Client: My target is a DUF2283 domain-containing protein from an uncultured Methanobrevibacter species.

Target sequence: MNQNKHFNLEFSYDTDVDSIFINIVDEYVYKESIELEEGIILDFDTNGIPVALEILDISSLFGIDKISFENIQDIQMKIKINSCINLELIMVLLVKDRKVKQELDKFIKNDINLPEMVCCSSI

Starting minibinder: NEMTLEVIREFAKKSFAYFYYAVLEYAKENGGAEGAKKVLSLLEEELKEVDDLKEKNNVLKLIFRAEKLIKKLQ

Backbone model:
Amino acid sequence: MNQNKHFNLEFSYDTDVDSIFINIVDEYVYKESIELEEGIILDFDTNGIPVALEILDISSLFGIDKISFENIQDIQMKIKINSCINLELIMVLLVKDRKVKQELDKFIKNDINLPEMVCCSSI
Amino acid sequence: NEMTLEVIREFAKKSFAYFYYAVLEYAKENGGAEGAKKVLSLLEEELKEVDDLKEKNNVLKLIFRAEKLIKKLQ
Repeated sequence: MNQNKHFNLEFSYDTDVDSIFINIVDEYVYKESIELEEGIILDFDTNGIPVALEILDISSLFGIDKISFENIQDIQMKIKINSCINLELIMVLLVKDRKVKQELDKFIKNDINLPEMVCCSSI
Repeated sequence: NEMTLEVIREFAKKSFAYFYYAVLEYAKENGGAEGAKKVLSLLEEELKEVDDLKEKNNVLKLIFRAEKLIKKLQ
């Protein structure tokens, strides 16, 4: 069963820990998480919908200064679930009045048998 | 700085990132898996008292992480 879903996102960046938490604005009932790789955690609700993404040490991951994450202009998150769980994340930061795009692409096998879905979400 | 169960509980209220590092540090100092089981027990008690959906989701996520850590440390 293949579904296309769209959600609005909100986020919080913690400068002290250098982590970002990105979640859908809608209410959800948490069920489980997967770790796409160390420090990149994707949360799912009871229906298998990807509801939140947490990235630890994000400034180190992208190789840019932490101050850059204090001015996030856009976040687009696409999650495709089939035999793999694929994350495509685009972040647009404002650095000295210039928009700078950062991209993250990760995938892992769908070993938890989530239903097939394409979820495109943005702030 | 000694990591205590009370401190871990306060970190869990602030962010998931703080909680992860706090539980890992606590487990190192308190018997590995046995330390993490103590954290899990506190979270299970907290879940009984939480009535807000957002807070319940946070506690459930912390429980899930603690259970995975315990299994890894065993």

How does the binder sit?

Consultant: Its second and fourth helices lie against the target's strands and loops. Helix 2 touches target Val17, Phe21, Glu54 and Asp57, while helix 4 runs past target Tyr28, Tyr30 and Ser33 and forms salt bridges with Asp43 and Glu54. All structures and effects on binding here are computed predictions, not measurements.

Client: What about the binder mutant Tyr21Phe + Asn57Val?

Consultant: Binder Tyr21 hydrogen-bonds to target Asp57. Binder Asn57 rests against target Tyr28 and Tyr30 and hydrogen-bonds to their backbone. The mutant is a far poorer predicted binder, with no reliable placement. Both swaps remove hydrogen-bonding groups, so either could be responsible.

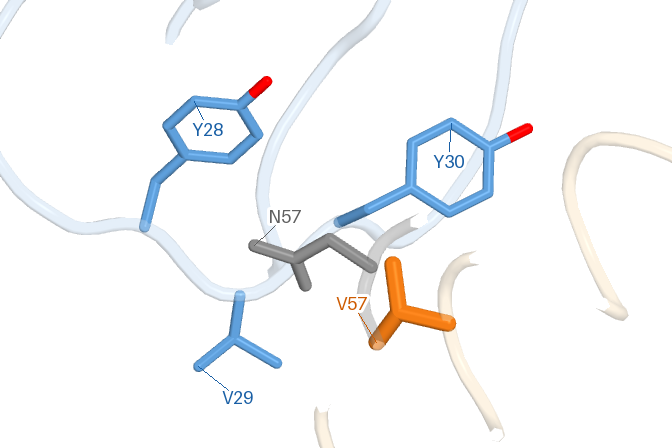
Asn57Val beside target Tyr28, Val29 and Tyr30, with the old side chain gray, the new one orange and target residues blue. Here and below, any dashes link polar atoms that lie close in one sampled model; the description keeps to bonds found in a majority of the models.

Client: And Asn57Arg + Lys61Val?

Consultant: Next to Asn57's backbone bonds, binder Lys61 lies on target Tyr30 and pairs with Asp43 and Glu54. This mutant underperforms badly in silico, again without a dependable pose. Arginine may be too long for the backbone site, and valine cannot form salt bridges.

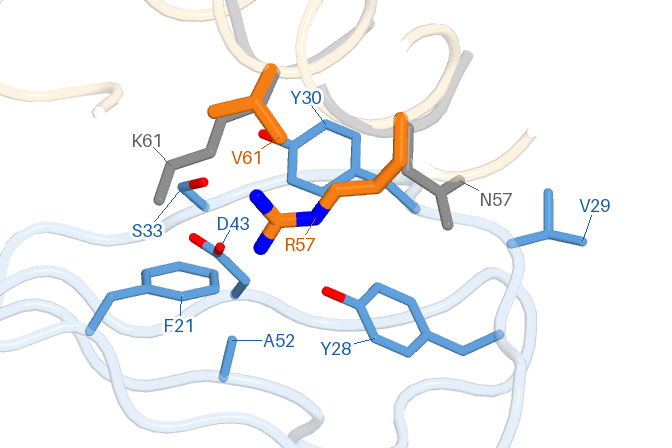
Asn57Arg + Lys61Val laid onto the earlier pose, near target Tyr28, Tyr30 and Asp43.

Client: How about Phe16Tyr + Ala17Ser + Asn57Gln + Lys61Arg?

Consultant: Besides those two helix 4 positions, this changes Phe16, on target Phe21 and Glu54, and Ala17, on target Val17. It is expected to be a weaker binder. Ser17 gains a hydrogen bond to target Ser19, but Gln57 lacks the backbone bonds and Arg61 the salt bridges, losses that may outweigh the gain.

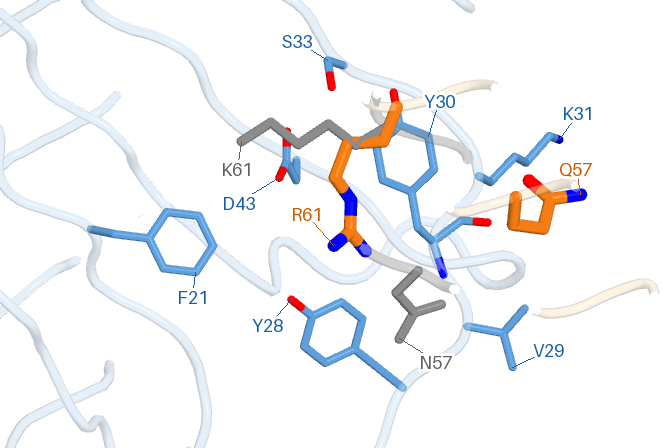
Lys61Arg and Asn57Gln near target Tyr28, Tyr30 and Asp43.

Client: What does Phe64Tyr do?

Consultant: Binder Phe64 lies against target Tyr30, Glu32 and Ser33. Predicted binding is about unchanged. Tyrosine keeps those contacts and hydrogen-bonds to the Ser33 backbone, perhaps only repaying the cost of taking its hydroxyl out of water.

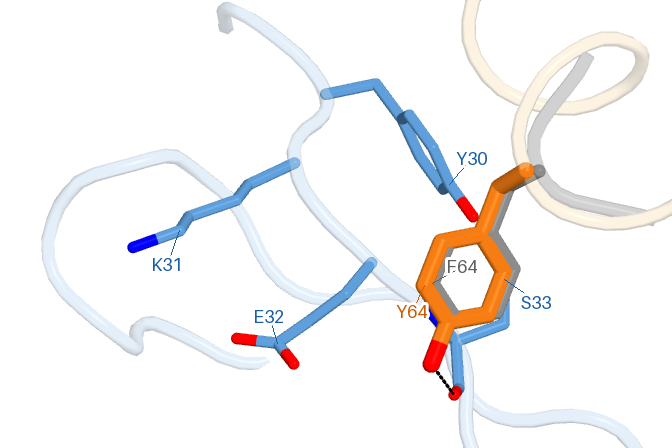
Phe64Tyr beside target Tyr30, Glu32 and Ser33.

Client: And Asn57Leu alone?

Consultant: This replaces the amide bonded to the backbone of target Tyr28 and Tyr30. It is expected to hurt greatly. Leucine touches target Tyr30 and Lys31, the binder shifts, and its Tyr18, Leu53 and Leu60 lose contacts. Leucine is similar in size but cannot hydrogen-bond, suggesting that the amide holds the pose.

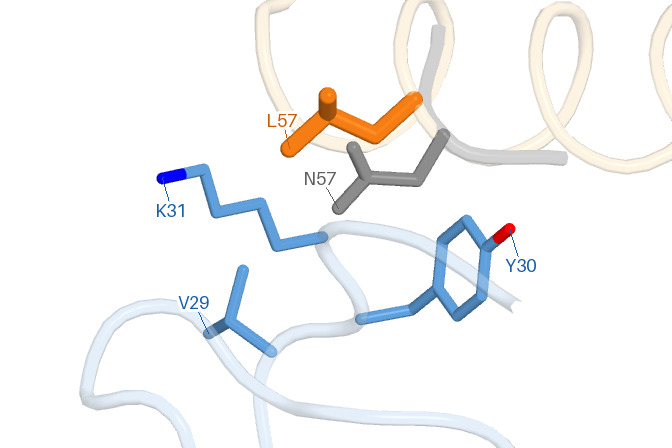
Asn57Leu near target Val29, Tyr30 and Lys31, with the old binder laid onto the new pose.

Client: What about Lys13Gly + Val23Ala?

Consultant: Neither binder residue consistently touches the target. The pair outperforms the start by a wide margin in silico and becomes the working design. The new residues make no steady contact either, but binder Ser15 now hydrogen-bonds to target Asp14, and Lys61 reaches target Phe21. Glycine at the end of helix 1 may ease the turn carrying Ser15, though the swaps cannot be judged separately.

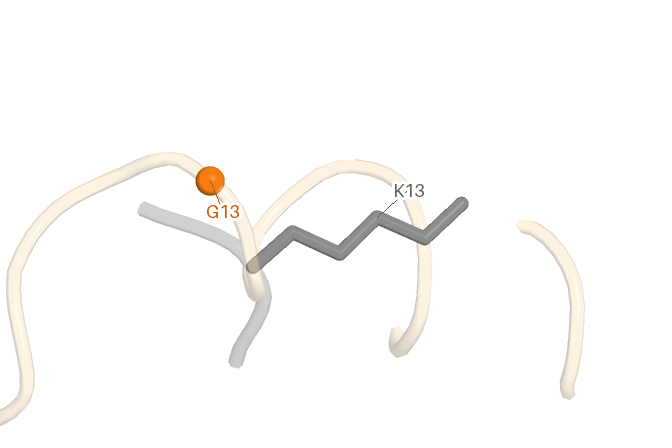
Lys13Gly, with no target residue close enough to draw.

Client: And Leu62Met?

Consultant: Binder Leu62 has no lasting target contact. The mutant is a better predicted binder and is carried forward. Methionine also stays off the target, but binder Tyr21 gains target Leu56, and Lys61 hydrogen-bonds to target Tyr28 while giving up Phe21 and Glu54. Subtle repacking within the binder may be responsible.

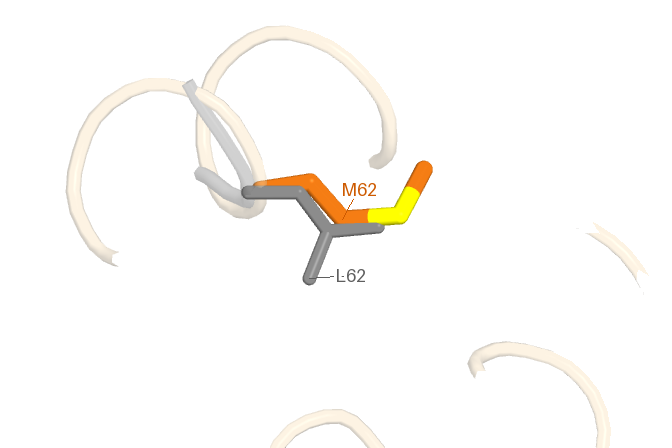
Leu62Met, with no target residue in drawing range.

Client: How does Phe16Tyr + Phe64Asp fare?

Consultant: In the working design, Phe16 touches target Phe21, and Phe64 covers target Ser33, Ile34 and Ile41. The mutant is level in silico and is not kept. The pose moves, putting Tyr16 on target Glu54 and Asp64 on Tyr30. Binder Tyr20 gains a hydrogen bond to target Glu35 as Ser15 loses Asp14, so gains may offset losses.

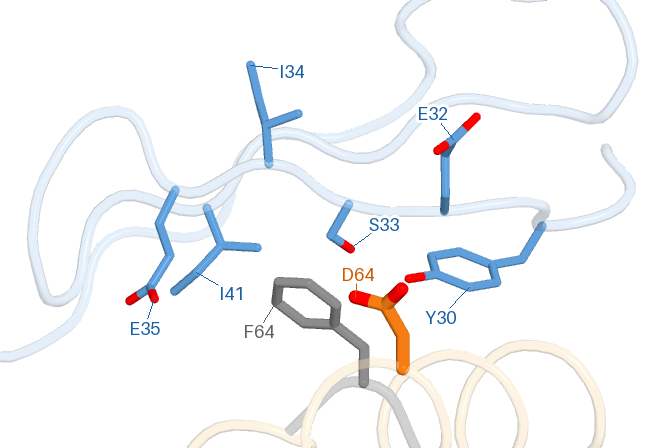
Phe64Asp near target Tyr30, Ser33, Ile34 and Ile41.

Client: What about Lys61Gln?

Consultant: Binder Lys61 now contacts target Tyr28 and Tyr30 and forms a salt bridge with Asp43. The swap is expected to make little difference, so lysine stays. Glutamine keeps Tyr30 and hydrogen-bonds to Asp43, suggesting that a neutral donor can replace the charge.

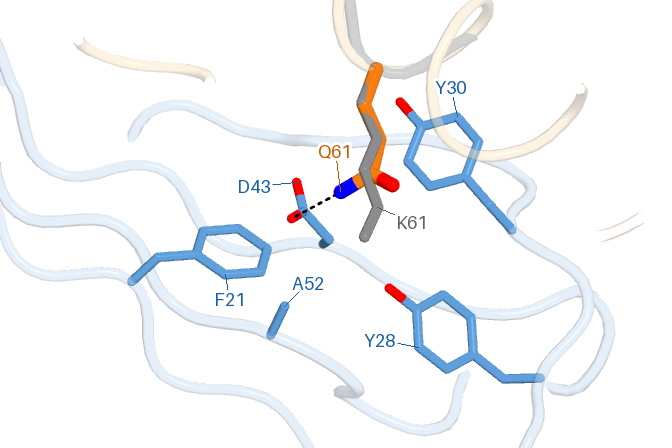
Lys61Gln near target Tyr28, Tyr30 and Asp43.

Client: And Tyr18Val + Asn57Trp + Phe64Tyr + Arg65Ile?

Consultant: Binder Tyr18 grazes target Asp14 and Val17, and Arg65 touches target Ile41 and pairs with Glu54. Asn57 and Phe64 sit as before. The mutant is expected to be a much weaker binder, and no convincing pose emerges. Losing Asn57 is the likeliest cause, given the leucine result, but the other swaps may contribute.

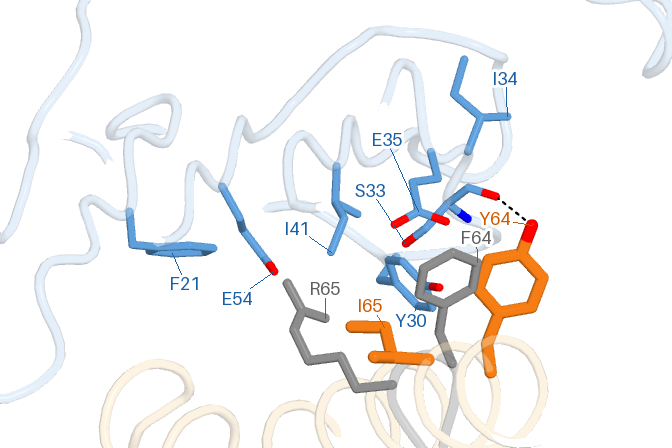
Phe64Tyr and Arg65Ile near target Ser33, Ile41 and Glu54.

Client: What about Leu5Ile + Leu24Glu + Asp51Thr + Leu69Val?

Consultant: None of these binder residues keeps contact with the target. Together the swaps are expected to help, and this becomes the working design. The replacements stay off the target too, so contacts do not explain the gain.

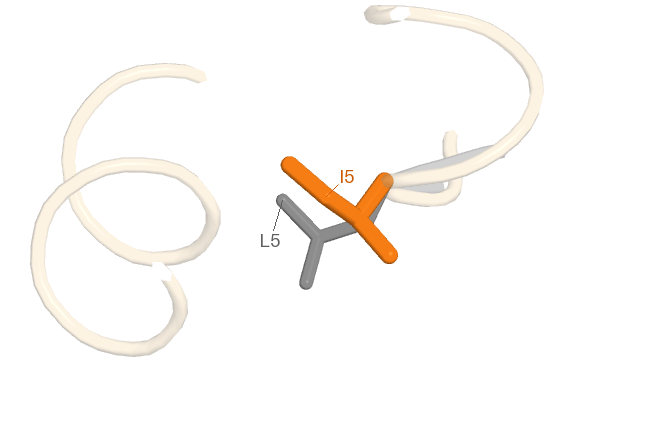
Leu5Ile, with no target residue near enough to show.

Client: And Leu60Phe + Phe64Leu?

Consultant: Binder Leu60 rests on target Tyr30, and Phe64 on Ser33, Ile34 and Ile41. In silico, the mutant underperforms heavily. Phe60 keeps Tyr30, but Leu64 reaches only Ser33, and binder Tyr18, Tyr21 and Lys68 lose contacts. Moving the bulk one turn along the helix may spoil the fit. Since Asp64 is tolerated in another mutant, the lost ring alone may not explain it.

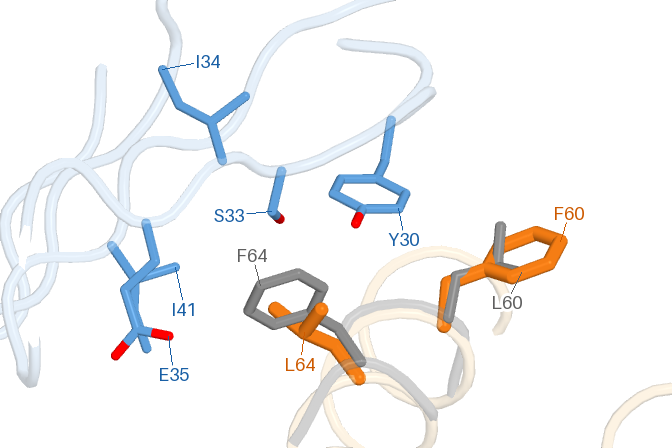
Phe64Leu and Leu60Phe near target Tyr30, Ser33, Ile34 and Ile41.

Client: How about Ala17Glu + Tyr20Gly?

Consultant: Binder Ala17 hydrogen-bonds through its backbone to target Glu54, and Tyr20 leans on target Leu56. The result is a much poorer predicted binder. The pose shifts, Glu17 lies near target Glu35, and Gly20 makes no steady contact. Charge repulsion, lost packing and glycine's tendency to loosen helices are all plausible causes.

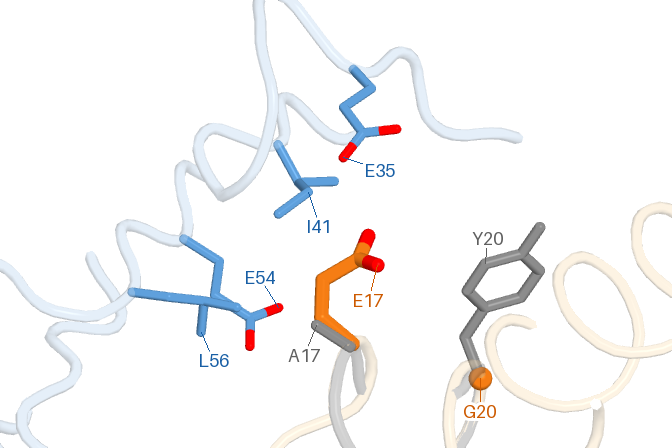
Ala17Glu + Tyr20Gly near target Glu35, Glu54 and Leu56, with the old binder laid onto the new pose.

Client: And Ser15His + Leu53Val + Asn57Tyr + Leu60Val?

Consultant: Binder Ser15 bonds to target Asp14, while Leu53, Asn57 and Leu60 line the target loop from Glu27 to Tyr30. The set is expected to hurt severely, leaving no trustworthy pose. Tyrosine probably cannot reproduce Asn57's backbone bonds, and the shorter valines may loosen the packing around it.

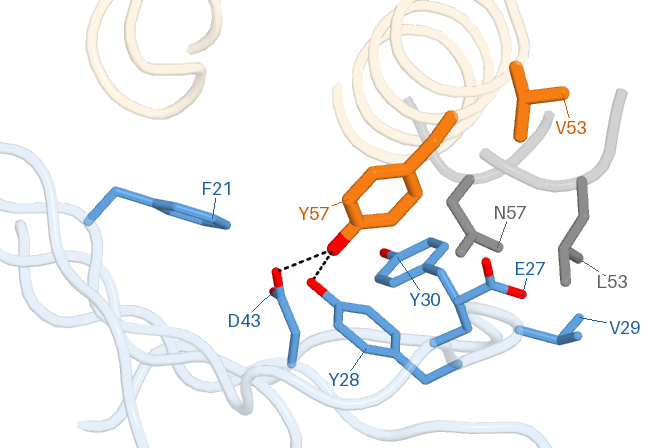
Asn57Tyr and Leu53Val beside target Glu27, Tyr28, Val29 and Tyr30.

Client: What about Lys14His + Ala17Lys + Tyr18Glu + Leu60Phe?

Consultant: Binder Lys14 brushes target Asp14, Ala17 bonds to target Glu54, Tyr18 touches target Asp16 and Val17, and Leu60 meets target Tyr30. A far weaker binder is expected. Lys17 gains a salt bridge with target Asp57, but binder Tyr21 loses its bond there, and both Tyr20 and Tyr21 leave target Leu56. Lysine may crowd them out, while Glu18 adds negative charge to an acidic neighborhood.

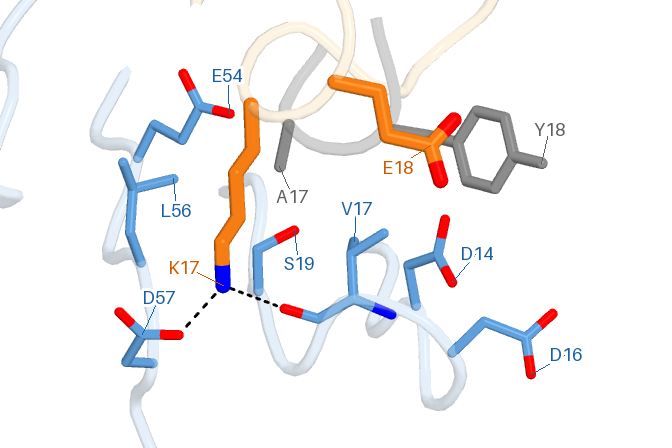
Ala17Lys and Tyr18Glu near target Asp16, Val17, Leu56 and Asp57.

Client: And Arg65Lys?

Consultant: Binder Arg65 forms a salt bridge with target Glu54. Predicted binding is much the same, so arginine stays. Lysine keeps the bridge and touches target Ile41, though two contacts elsewhere lapse. Either positive side chain seems to serve.

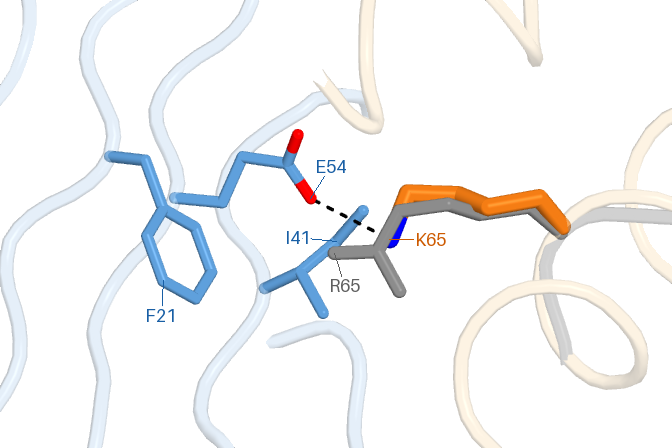
Arg65Lys near target Phe21, Ile41 and Glu54.

Client: Which design comes out best?

Consultant: The one carrying Leu5Ile + Lys13Gly + Val23Ala + Leu24Glu + Asp51Thr + Leu62Met + Leu69Val. It is a far better predicted binder than the start, with a confidently modelled interface.

Final sequence: NEMTIEVIREFAGKSFAYFYYAAEEYAKENGGAEGAKKVLSLLEEELKEVTDLKEKNNVLKMIFRAEKVIKKLQ

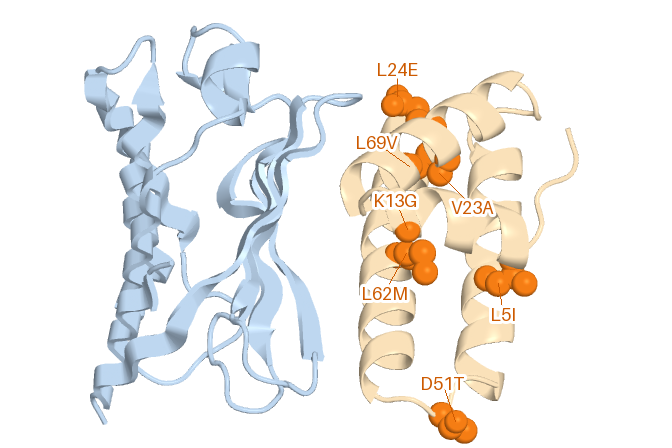
The final complex, with the target pale blue, the binder pale orange and side chains changed from the start as orange spheres.

Client: So what does this target want from a binder?

Consultant: The predictions favor asparagine at binder position 57, bonded to the backbone of target Tyr28 and Tyr30, with leucines at 53 and 60 alongside. They favor a donor such as lysine or glutamine at 61 for target Asp43, and a positive charge at 65 for Glu54. Position 64 accepts phenylalanine or tyrosine, and even aspartate in a shifted pose alongside Tyr16.

Around helix 2, the best model has binder Ser15 on target Asp14, Phe16 on target Phe21, a small Ala17, and tyrosines at 18, 20 and 21 covering target Val17 and Leu56.

Above all, avoid replacing Asn57. Long charged residues at 17 and phenylalanine at 60 also look unfavorable, though they appear only in combinations. Every predicted gain comes from positions without steady target contact, so the predictions favor keeping the contact residues and tuning the scaffold that presents them.